The starting design is an antibody Fv, a heavy and a light variable domain, set against an ASCH domain-containing protein. It has no settled way of sitting on that target: the model cannot place it with confidence. All structures and binding effects described here come from computation, and none was measured in a laboratory.

Target: MEHQMKLFSAGFYGIKEGKQIIEVRLNDDKRRAINLGDRIKFSLLPDLKEEFKTEVVGLLKYQSFRDLFSDISLSHWNASNWTIDQAVAQCYKYYPKEDEKKYGVLGIRIKTV

Starting design: VH: EVQLVESGGGLVQPGGSLRLSCAASGFDSDNFASHWVRQAPGKGLEWVAYIHTDVDLTYYADSVKGRFTISADTSKNTAYLQMNSLRAEDTAVYYCAREFAEYGIFGTFFEYWGQGTLVTVSS VL: DIQMTQSPSSLSASVGDRVTITCRASQSIGYFLAWYQQKPGKAPKLLIYSAIDRLSGVPSRFSGSRSGTDFTLTISSLQPEDFATYYCQQSFPGQRTTFGQGTKVEIK

A model of the two together, with the target as the first chain:
Amino acid sequence: MEHQMKLFSAGFYGIKEGKQIIEVRLNDDKRRAINLGDRIKFSLLPDLKEEFKTEVVGLLKYQSFRDLFSDISLSHWNASNWTIDQAVAQCYKYYPKEDEKKYGVLGIRIKTV
Amino acid sequence: EVQLVESGGGLVQPGGSLRLSCAASGFDSDNFASHWVRQAPGKGLEWVAYIHTDVDLTYYADSVKGRFTISADTSKNTAYLQMNSLRAEDTAVYYCAREFAEYGIFGTFFEYWGQGTLVTVSS
Amino acid sequence: DIQMTQSPSSLSASVGDRVTITCRASQSIGYFLAWYQQKPGKAPKLLIYSAIDRLSGVPSRFSGSRSGTDFTLTISSLQPEDFATYYCQQSFPGQRTTFGQGTKVEIK
Repeated sequence: MEHQMKLFSAGFYGIKEGKQIIEVRLNDDKRRAINLGDRIKFSLLPDLKEEFKTEVVGLLKYQSFRDLFSDISLSHWNASNWTIDQAVAQCYKYYPKEDEKKYGVLGIRIKTV
Repeated sequence: EVQLVESGGGLVQPGGSLRLSCAASGFDSDNFASHWVRQAPGKGLEWVAYIHTDVDLTYYADSVKGRFTISADTSKNTAYLQMNSLRAEDTAVYYCAREFAEYGIFGTFFEYWGQGTLVTVSS
Repeated sequence: DIQMTQSPSSLSASVGDRVTITCRASQSIGYFLAWYQQKPGKAPKLLIYSAIDRLSGVPSRFSGSRSGTDFTLTISSLQPEDFATYYCQQSFPGQRTTFGQGTKVEIK
């Protein structure tokens, strides 16, 4: 099964160039449909003309972003110079704490294909 | 809809203290990351300090560490910069700034700026 | 800290000219770079984030590019309202953010 995700250039090229191998999201209904071996097509915002595909090679479930970042290497999220607090703060720029509590957090381990 | 308004600038002697305020409106409650950026007359931009109230995280530029304290009152949606032991080189326009917050954007990019408040440190 | 070296310090150009401004990072910063425009007496205005992404409402004549640690802001056809000072800013994760020293663009 193929899923679509959209990224701006820092995230897009971070994954495409192999600097980020774990994508971090809320474990919402859309993400709960992702299975091992599925593909994710990443498209570059805003015009969606540049794309690449990855394979899902791991699904890492947590109750919070702090739990996820305490368990993985921050280098796998292209954040090797960050503290866990900084990584959590980054995620709270996009995701309300109540949504974190409601859905939990998903680390998607990917490789380019 | 989003506004940042600095206040508290003025003339102060070396060794003195001053407290800057940055009142914010139109932001979501989850976007309580505030920055101070300064610009000396005729000079470039220098990041000064950062606070994120949700994770109790503060950082300072080396040039102000130990002399400046950033804080926030979330009930008033206001950030503060307490500046102590002021020096002539602290003379600058002080801007508060807030980050561009779009999903999938990593990094600190300042979309929102106040008008700036001038701090002059002179005898 | 990561140092950002801008060049040139100033330039003069005519309306309609193609203008380029360069920033070099002292180490690899990926795409963690922004460009700002600042007019006299005003706060900086974000133009480009993530090295190449134009903020909504910024004219399409502004573009950013990256080659390794070298970053370029291009104004494809200079307009009178583009007279300003331009700054780059790095925000590489885990580092304190730093700005280039600025490039003043003067209209002939």

Binder residues carry H: or L: for the heavy or light chain, and target residues have no prefix. Numbering runs sequentially along each chain, not by an antibody scheme. Each mutant is made from the incumbent, the best design so far.

## Mutant 1: L:Ser50Leu

Judged against the incumbent, the L:Ser50Leu mutant's predicted hold on the target is looser. The replacement trades a small hydroxyl side chain in CDR-L2 for a larger, greasy one. Neither design can be placed reliably, so no contacts explain the loss. The serine stays.

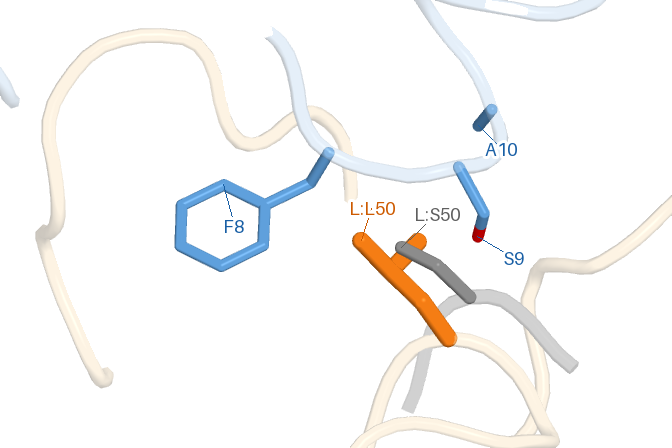
L:Ser50Leu beside target Phe8, Ser9 and Ala10, with the old side chain in gray, the new one in orange and the target's residues in blue. Dashes in these pictures mark polar contacts in a single prediction; some don't hold up in repeat predictions, and the text doesn't count them.

## Mutant 2: L:Tyr31Phe

For L:Tyr31Phe, the model expects binding to hold steady. This CDR-L1 residue keeps its ring and loses its hydroxyl. The tyrosine has no dependable contacts to compare, and the phenylalanine only grazes Ser9 and Tyr13 on a target helix, probably too lightly to matter. The starting design remains the incumbent.

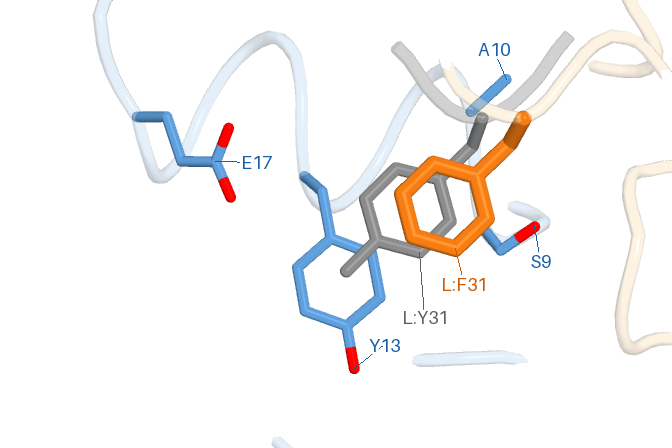
L:Tyr31Phe with target Ser9, Ala10, Tyr13 and Glu17.

## Mutant 3: H:Glu99Gly

Relative to the incumbent, H:Glu99Gly is predicted to make the Fv a poorer binder. Glycine removes a negative charge near the base of CDR-H3 and frees the backbone. Either could be costly, but with both poses uncertain, the cause stays open. The glutamate is kept.

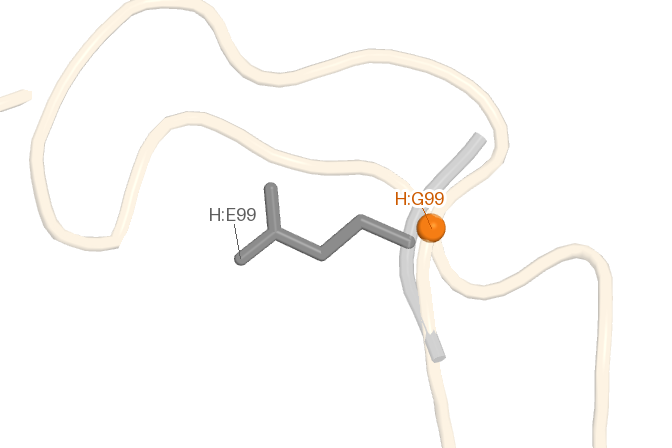
H:Glu99Gly, with the old binder laid onto the new pose and no target residue near enough to draw.

## Mutant 4: H:Phe106Glu

The H:Phe106Glu mutant will presumably show binding on par with the incumbent. An acid replaces an aromatic ring in CDR-H3, and the Fv still finds no definite seat. That so sharp a change makes little difference suggests neither side chain contributes much here. The replacement is dropped.

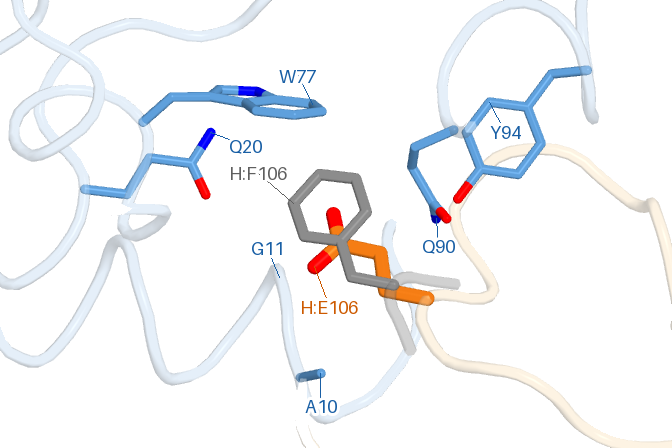
H:Phe106Glu among target residues including Gln20, Trp77, Gln90 and Tyr94.

## Mutant 5: H:Leu57Thr

With H:Leu57Thr, the modelled grip on the target is looser than the incumbent's. Threonine is shorter and more polar than leucine, so CDR-H2 may be giving up useful nonpolar surface, though there is no trustworthy pose to confirm it. Leucine stays.

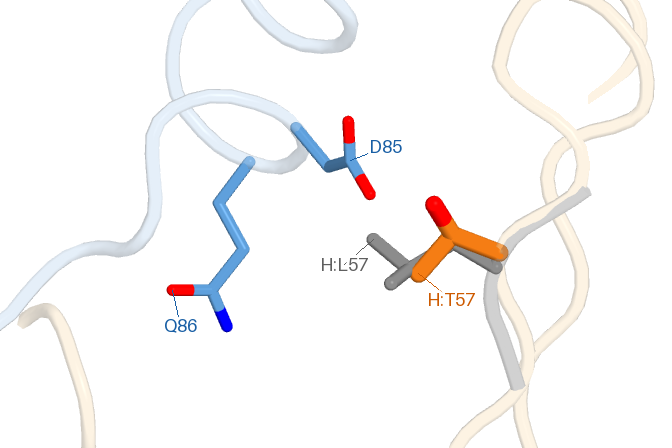
H:Leu57Thr near target Asp85 and Gln86.

## Mutant 6: H:Phe106Lys

For H:Phe106Lys, the model expects binding to rise. Where the phenylalanine had no clear placement, the lysine packs against Trp77, Trp82 and Gln90 and hydrogen bonds to Gln20 and the backbone of Trp77.

Lysine offers a long hydrocarbon stem that can lie along tryptophan rings, tipped by an amine that donates hydrogen bonds. Neither phenylalanine nor glutamate has such a donor, which plausibly explains the difference. This mutant becomes the incumbent.

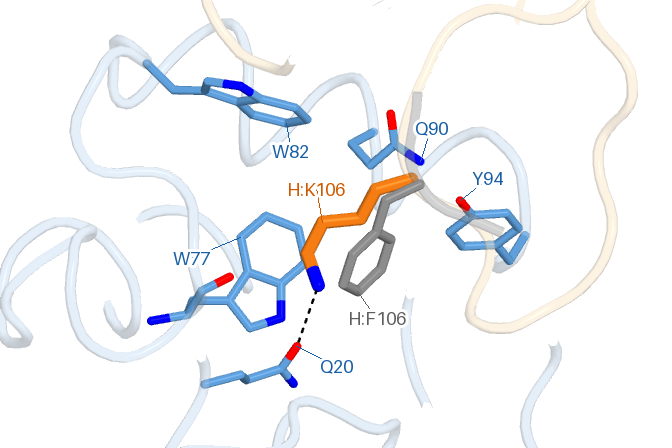
H:Phe106Lys with target Gln20, Trp77, Trp82, Gln90 and Tyr94.

## Mutant 7: H:His52Phe

Compared with the new incumbent, H:His52Phe makes the Fv a far poorer binder in the prediction. The CDR-H2 histidine rests on Ala89 in a target helix, and with phenylalanine the Fv loses its well-defined pose. That packing contact alone does not explain so large a drop. Histidine is retained.

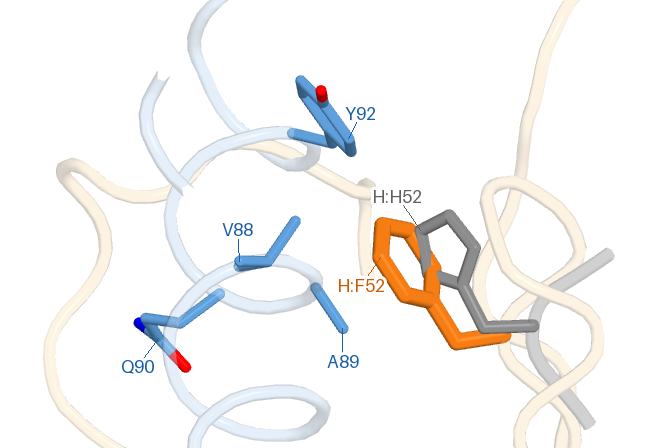
H:His52Phe, laid onto the earlier design's pose, with target Val88, Ala89, Gln90 and Tyr92.

## Mutant 8: L:Ser50Thr

The L:Ser50Thr mutant is expected to bind about as well as the incumbent. Serine just brushes Ser9 and Ala10, while threonine, with its extra methyl, packs against Ala10 to no clear benefit. Taken with the leucine result, this hints that small polar residues suit the spot, although the backgrounds differ. Serine remains.

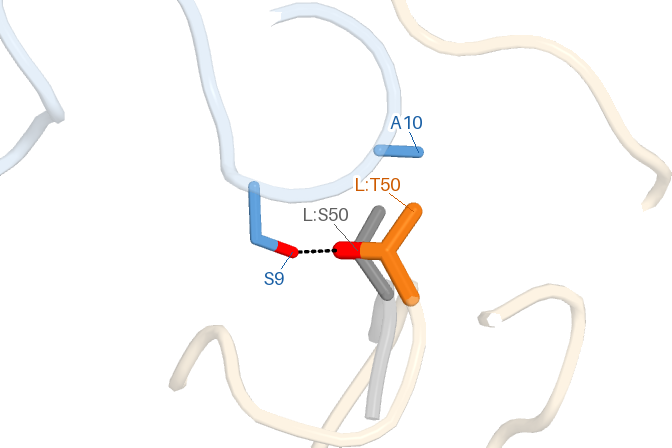
L:Ser50Thr next to target Ser9 and Ala10.

## Mutant 9: L:Pro93Gln

Judged against the incumbent, the L:Pro93Gln mutant's computed hold is far firmer. The CDR-L3 proline leans on Trp82, whereas the glutamine hydrogen bonds through its backbone to Gln86. The heavy chain gains too: H:Val55 packs against Asp85, and the backbones of H:Phe100 and H:Gly107 hydrogen bond to Lys93 and Gln90, respectively.

Proline restricts the backbone and lacks an amide hydrogen. Removing it may let both chains settle better against the target helix, so the glutamine side chain itself could be secondary. The replacement is carried forward.

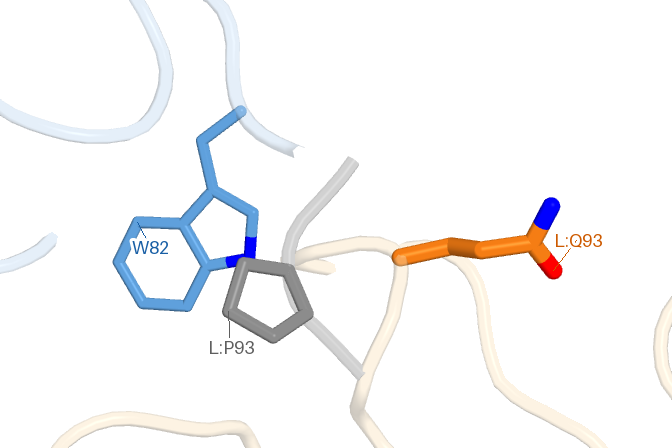
L:Pro93Gln beside target Trp82, with the old binder laid onto the new pose.

## Mutant 10: H:Ala101Trp

For H:Ala101Trp, the model expects binding to fall. The CDR-H3 alanine sits against Lys93, but tryptophan makes only glancing contact with Lys93 and Tyr94, and neighbouring H:Phe100 loses its backbone hydrogen bond to Lys93. The big ring probably keeps the loop from lying close to the helix. Alanine stays.

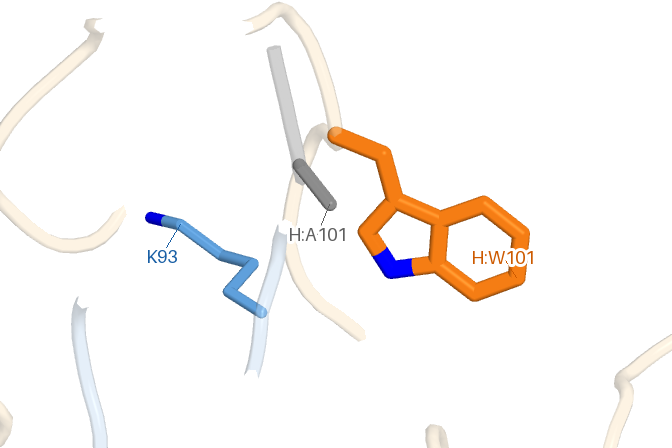
H:Ala101Trp with target Lys93.

## Mutant 11: H:Asn31Phe + H:Tyr103Ile + L:Tyr31Arg

Relative to the incumbent, H:Asn31Phe + H:Tyr103Ile + L:Tyr31Arg is predicted to give an equivalent binder. In CDR-H1, H:Asn31 touches Tyr92 and hydrogen bonds to the backbones of Tyr92 and Tyr95, while phenylalanine simply packs against Tyr92 and Lys93. In CDR-L1, arginine keeps the contact with Ala10 and adds Tyr13.

In CDR-H3, isoleucine preserves H:Tyr103's packing with Tyr94 and Tyr95. It gives up packing with Leu7 and Arg25, along with hydrogen bonds to Glu23, Arg25 and the Val24 backbone. Either the lost contacts are worth little or the gains offset them. None of these replacements is kept.

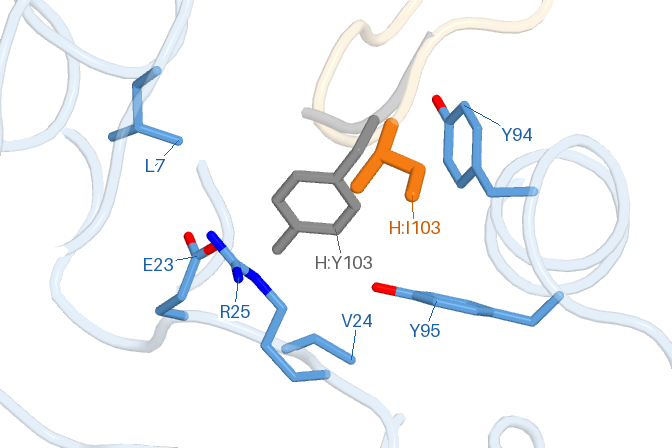
H:Tyr103Ile with target Leu7, Glu23, Val24, Arg25, Tyr94 and Tyr95.

## Mutant 12: H:Val55Ile + H:Leu57Ser + H:Lys106Ser

The H:Val55Ile + H:Leu57Ser + H:Lys106Ser mutant is expected to show much weaker binding than the incumbent. In CDR-H2, isoleucine meets Asp85, Ala89 and Tyr92 just as valine does, but H:Ser57 hardly reaches Asp85, where leucine covers both Asp85 and Gln86. In CDR-H3, H:Ser106 hydrogen bonds to Gln90 and loses the lysine's contacts with Gln20, Trp77 and Trp82.

Elsewhere, H:Tyr59 switches its hydrogen bond from Gln86 to Thr83, H:Phe100 loses its backbone bond to Lys93, and H:Ile105 leaves Phe8. New backbone bonds from H:Gly104 to Gln90 and Tyr94 do not compensate. The two short serines are the likely culprits, though their effects cannot be separated. The incumbent stands.

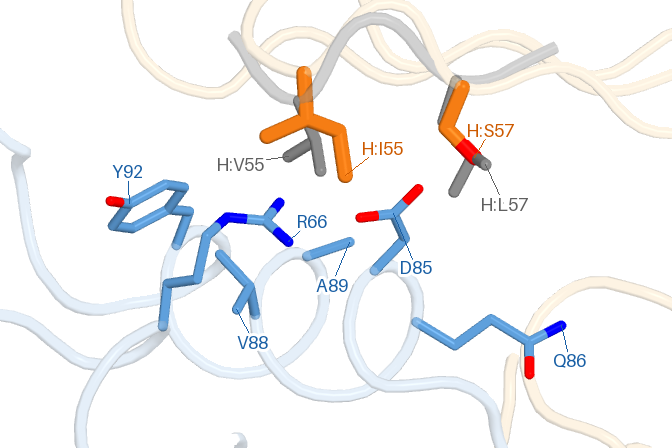
H:Val55Ile + H:Leu57Ser with target residues including Asp85, Gln86, Ala89 and Tyr92.

## Mutant 13: H:Asp54Glu

Against the incumbent, the H:Asp54Glu mutant's predicted hold is neither firmer nor looser. Both acids pack against Tyr92 and Lys97 from CDR-H2, and the longer glutamate adds a salt bridge to Lys97. Such a pair must give up water and flexibility to form, which may cancel its benefit. Aspartate stays.

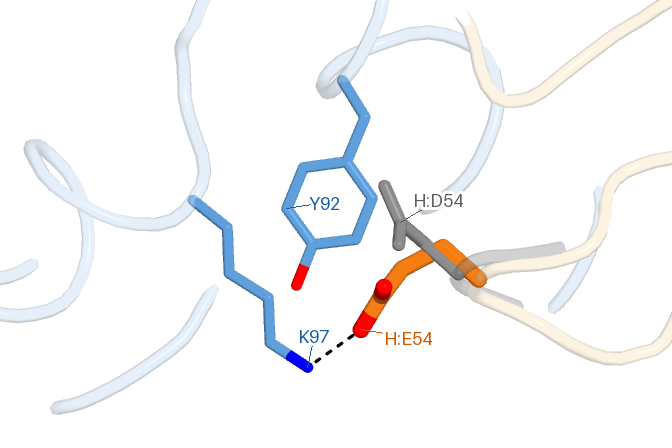
H:Asp54Glu beside target Tyr92 and Lys97.

## Mutant 14: H:Tyr103Lys + H:Ile105Val + L:Ile52Leu

For H:Tyr103Lys + H:Ile105Val + L:Ile52Leu, the model expects binding to rise. In CDR-H3, H:Lys103 still lies against Tyr94 and Tyr95 but drops the tyrosine's contacts with Leu7, Glu23, Val24 and Arg25. H:Val105 keeps the packing with Phe8 and the backbone hydrogen bond to Gln90, while losing the one to Tyr94. In CDR-L2, leucine meets Ser9 as isoleucine does.

These contacts do not explain the gain, and no single replacement can take the credit. All three pass into the new incumbent.

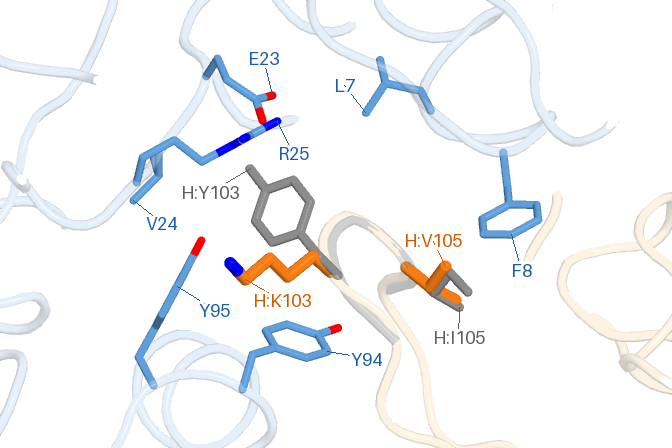
H:Tyr103Lys + H:Ile105Val with target residues including Phe8, Glu23, Arg25, Tyr94 and Tyr95.

## Mutant 15: H:His52Phe

Relative to this incumbent, H:His52Phe leaves the Fv an equivalent binder in the model. Either ring packs against Ala89 and Tyr92, and the mutant adds a backbone hydrogen bond from H:Asp54 to Lys97. The same replacement is very costly in mutant 7, so the changes adopted since may have steadied the interface enough to absorb it. Histidine is kept.

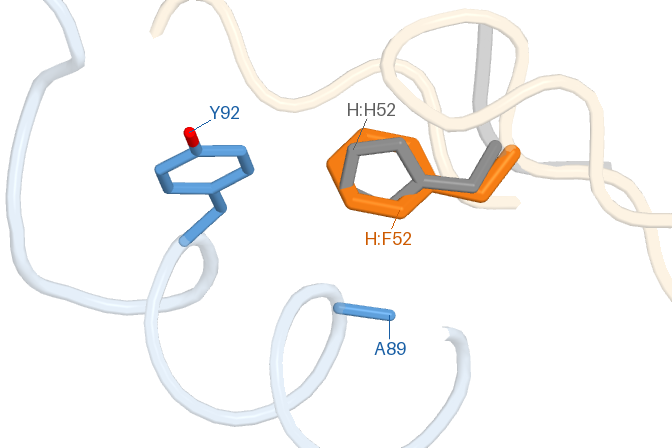
H:His52Phe with target Ala89 and Tyr92.

## Mutant 16: H:Ala101Val

The H:Ala101Val mutant is predicted to bind on par with the incumbent. Valine rests on Lys93 as alanine does and, unlike tryptophan, spares the neighbouring backbone hydrogen bond. There seems to be room for a small branch but no reward for it, and alanine remains.

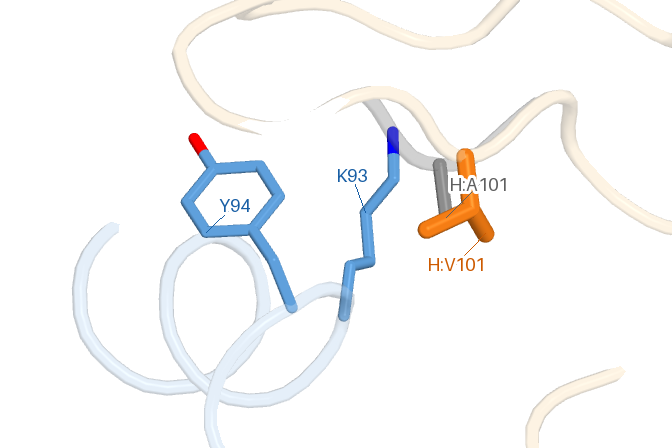
H:Ala101Val near target Lys93 and Tyr94.

## The final design

The best design overall is mutant 14, which carries H:Tyr103Lys + H:Ile105Val + H:Phe106Lys + L:Ile52Leu + L:Pro93Gln. It is predicted to bind far better than the start, and its interface is modelled with confidence.

Final design: VH: EVQLVESGGGLVQPGGSLRLSCAASGFDSDNFASHWVRQAPGKGLEWVAYIHTDVDLTYYADSVKGRFTISADTSKNTAYLQMNSLRAEDTAVYYCAREFAEKGVKGTFFEYWGQGTLVTVSS VL: DIQMTQSPSSLSASVGDRVTITCRASQSIGYFLAWYQQKPGKAPKLLIYSALDRLSGVPSRFSGSRSGTDFTLTISSLQPEDFATYYCQQSFQGQRTTFGQGTKVEIK

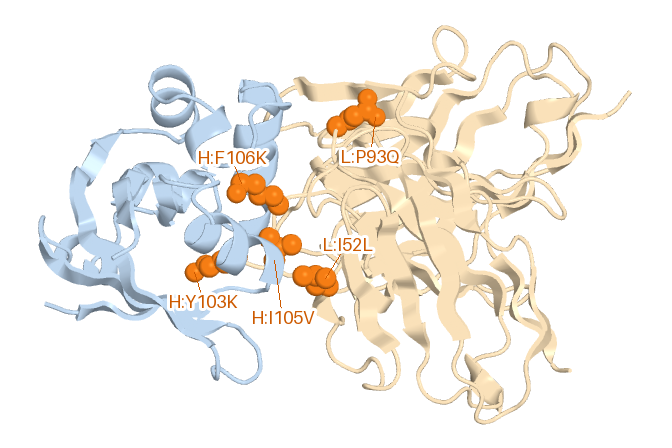
The whole final complex, with the target in pale blue, the binder in pale orange and the side chains that differ from the start as orange spheres.

## What this target wants

The predictions favor a binder that lies closely along the target helix from Asp85 to Tyr94. CDR-H2 covers it with a ring at H:52, aliphatic side chains at H:55 and H:57, and a hydrogen bond from H:Tyr59 to Gln86. CDR-H3 adds backbone hydrogen bonds to Gln90 and Lys93, a salt bridge from H:Glu99 to Lys93, and a small residue at H:101. At H:103, every residue tried packs against Tyr94 and Tyr95, and the tyrosine's hydrogen bonds appear dispensable.

The clearest preferences are lysine at H:106, long enough to line Trp77 and Trp82 while hydrogen bonding to Gln20, and glutamine over proline at L:93, where the backbone bonds to Gln86. Around these, L:Phe32 and L:Phe92 engage the loop holding Trp82, while L:Tyr49, L:Leu52 and L:Asp53 cover Phe8 and Ser9.

The predictions argue against great bulk at H:101, leucine at L:50, glycine at H:99, short polar residues at H:57 and, probably, shortening H:Lys106. Histidine is the safer ring at H:52, since phenylalanine is tolerated in only one of two backgrounds. Extra contacts with Ala10 or Lys97 bring no clear predicted gain.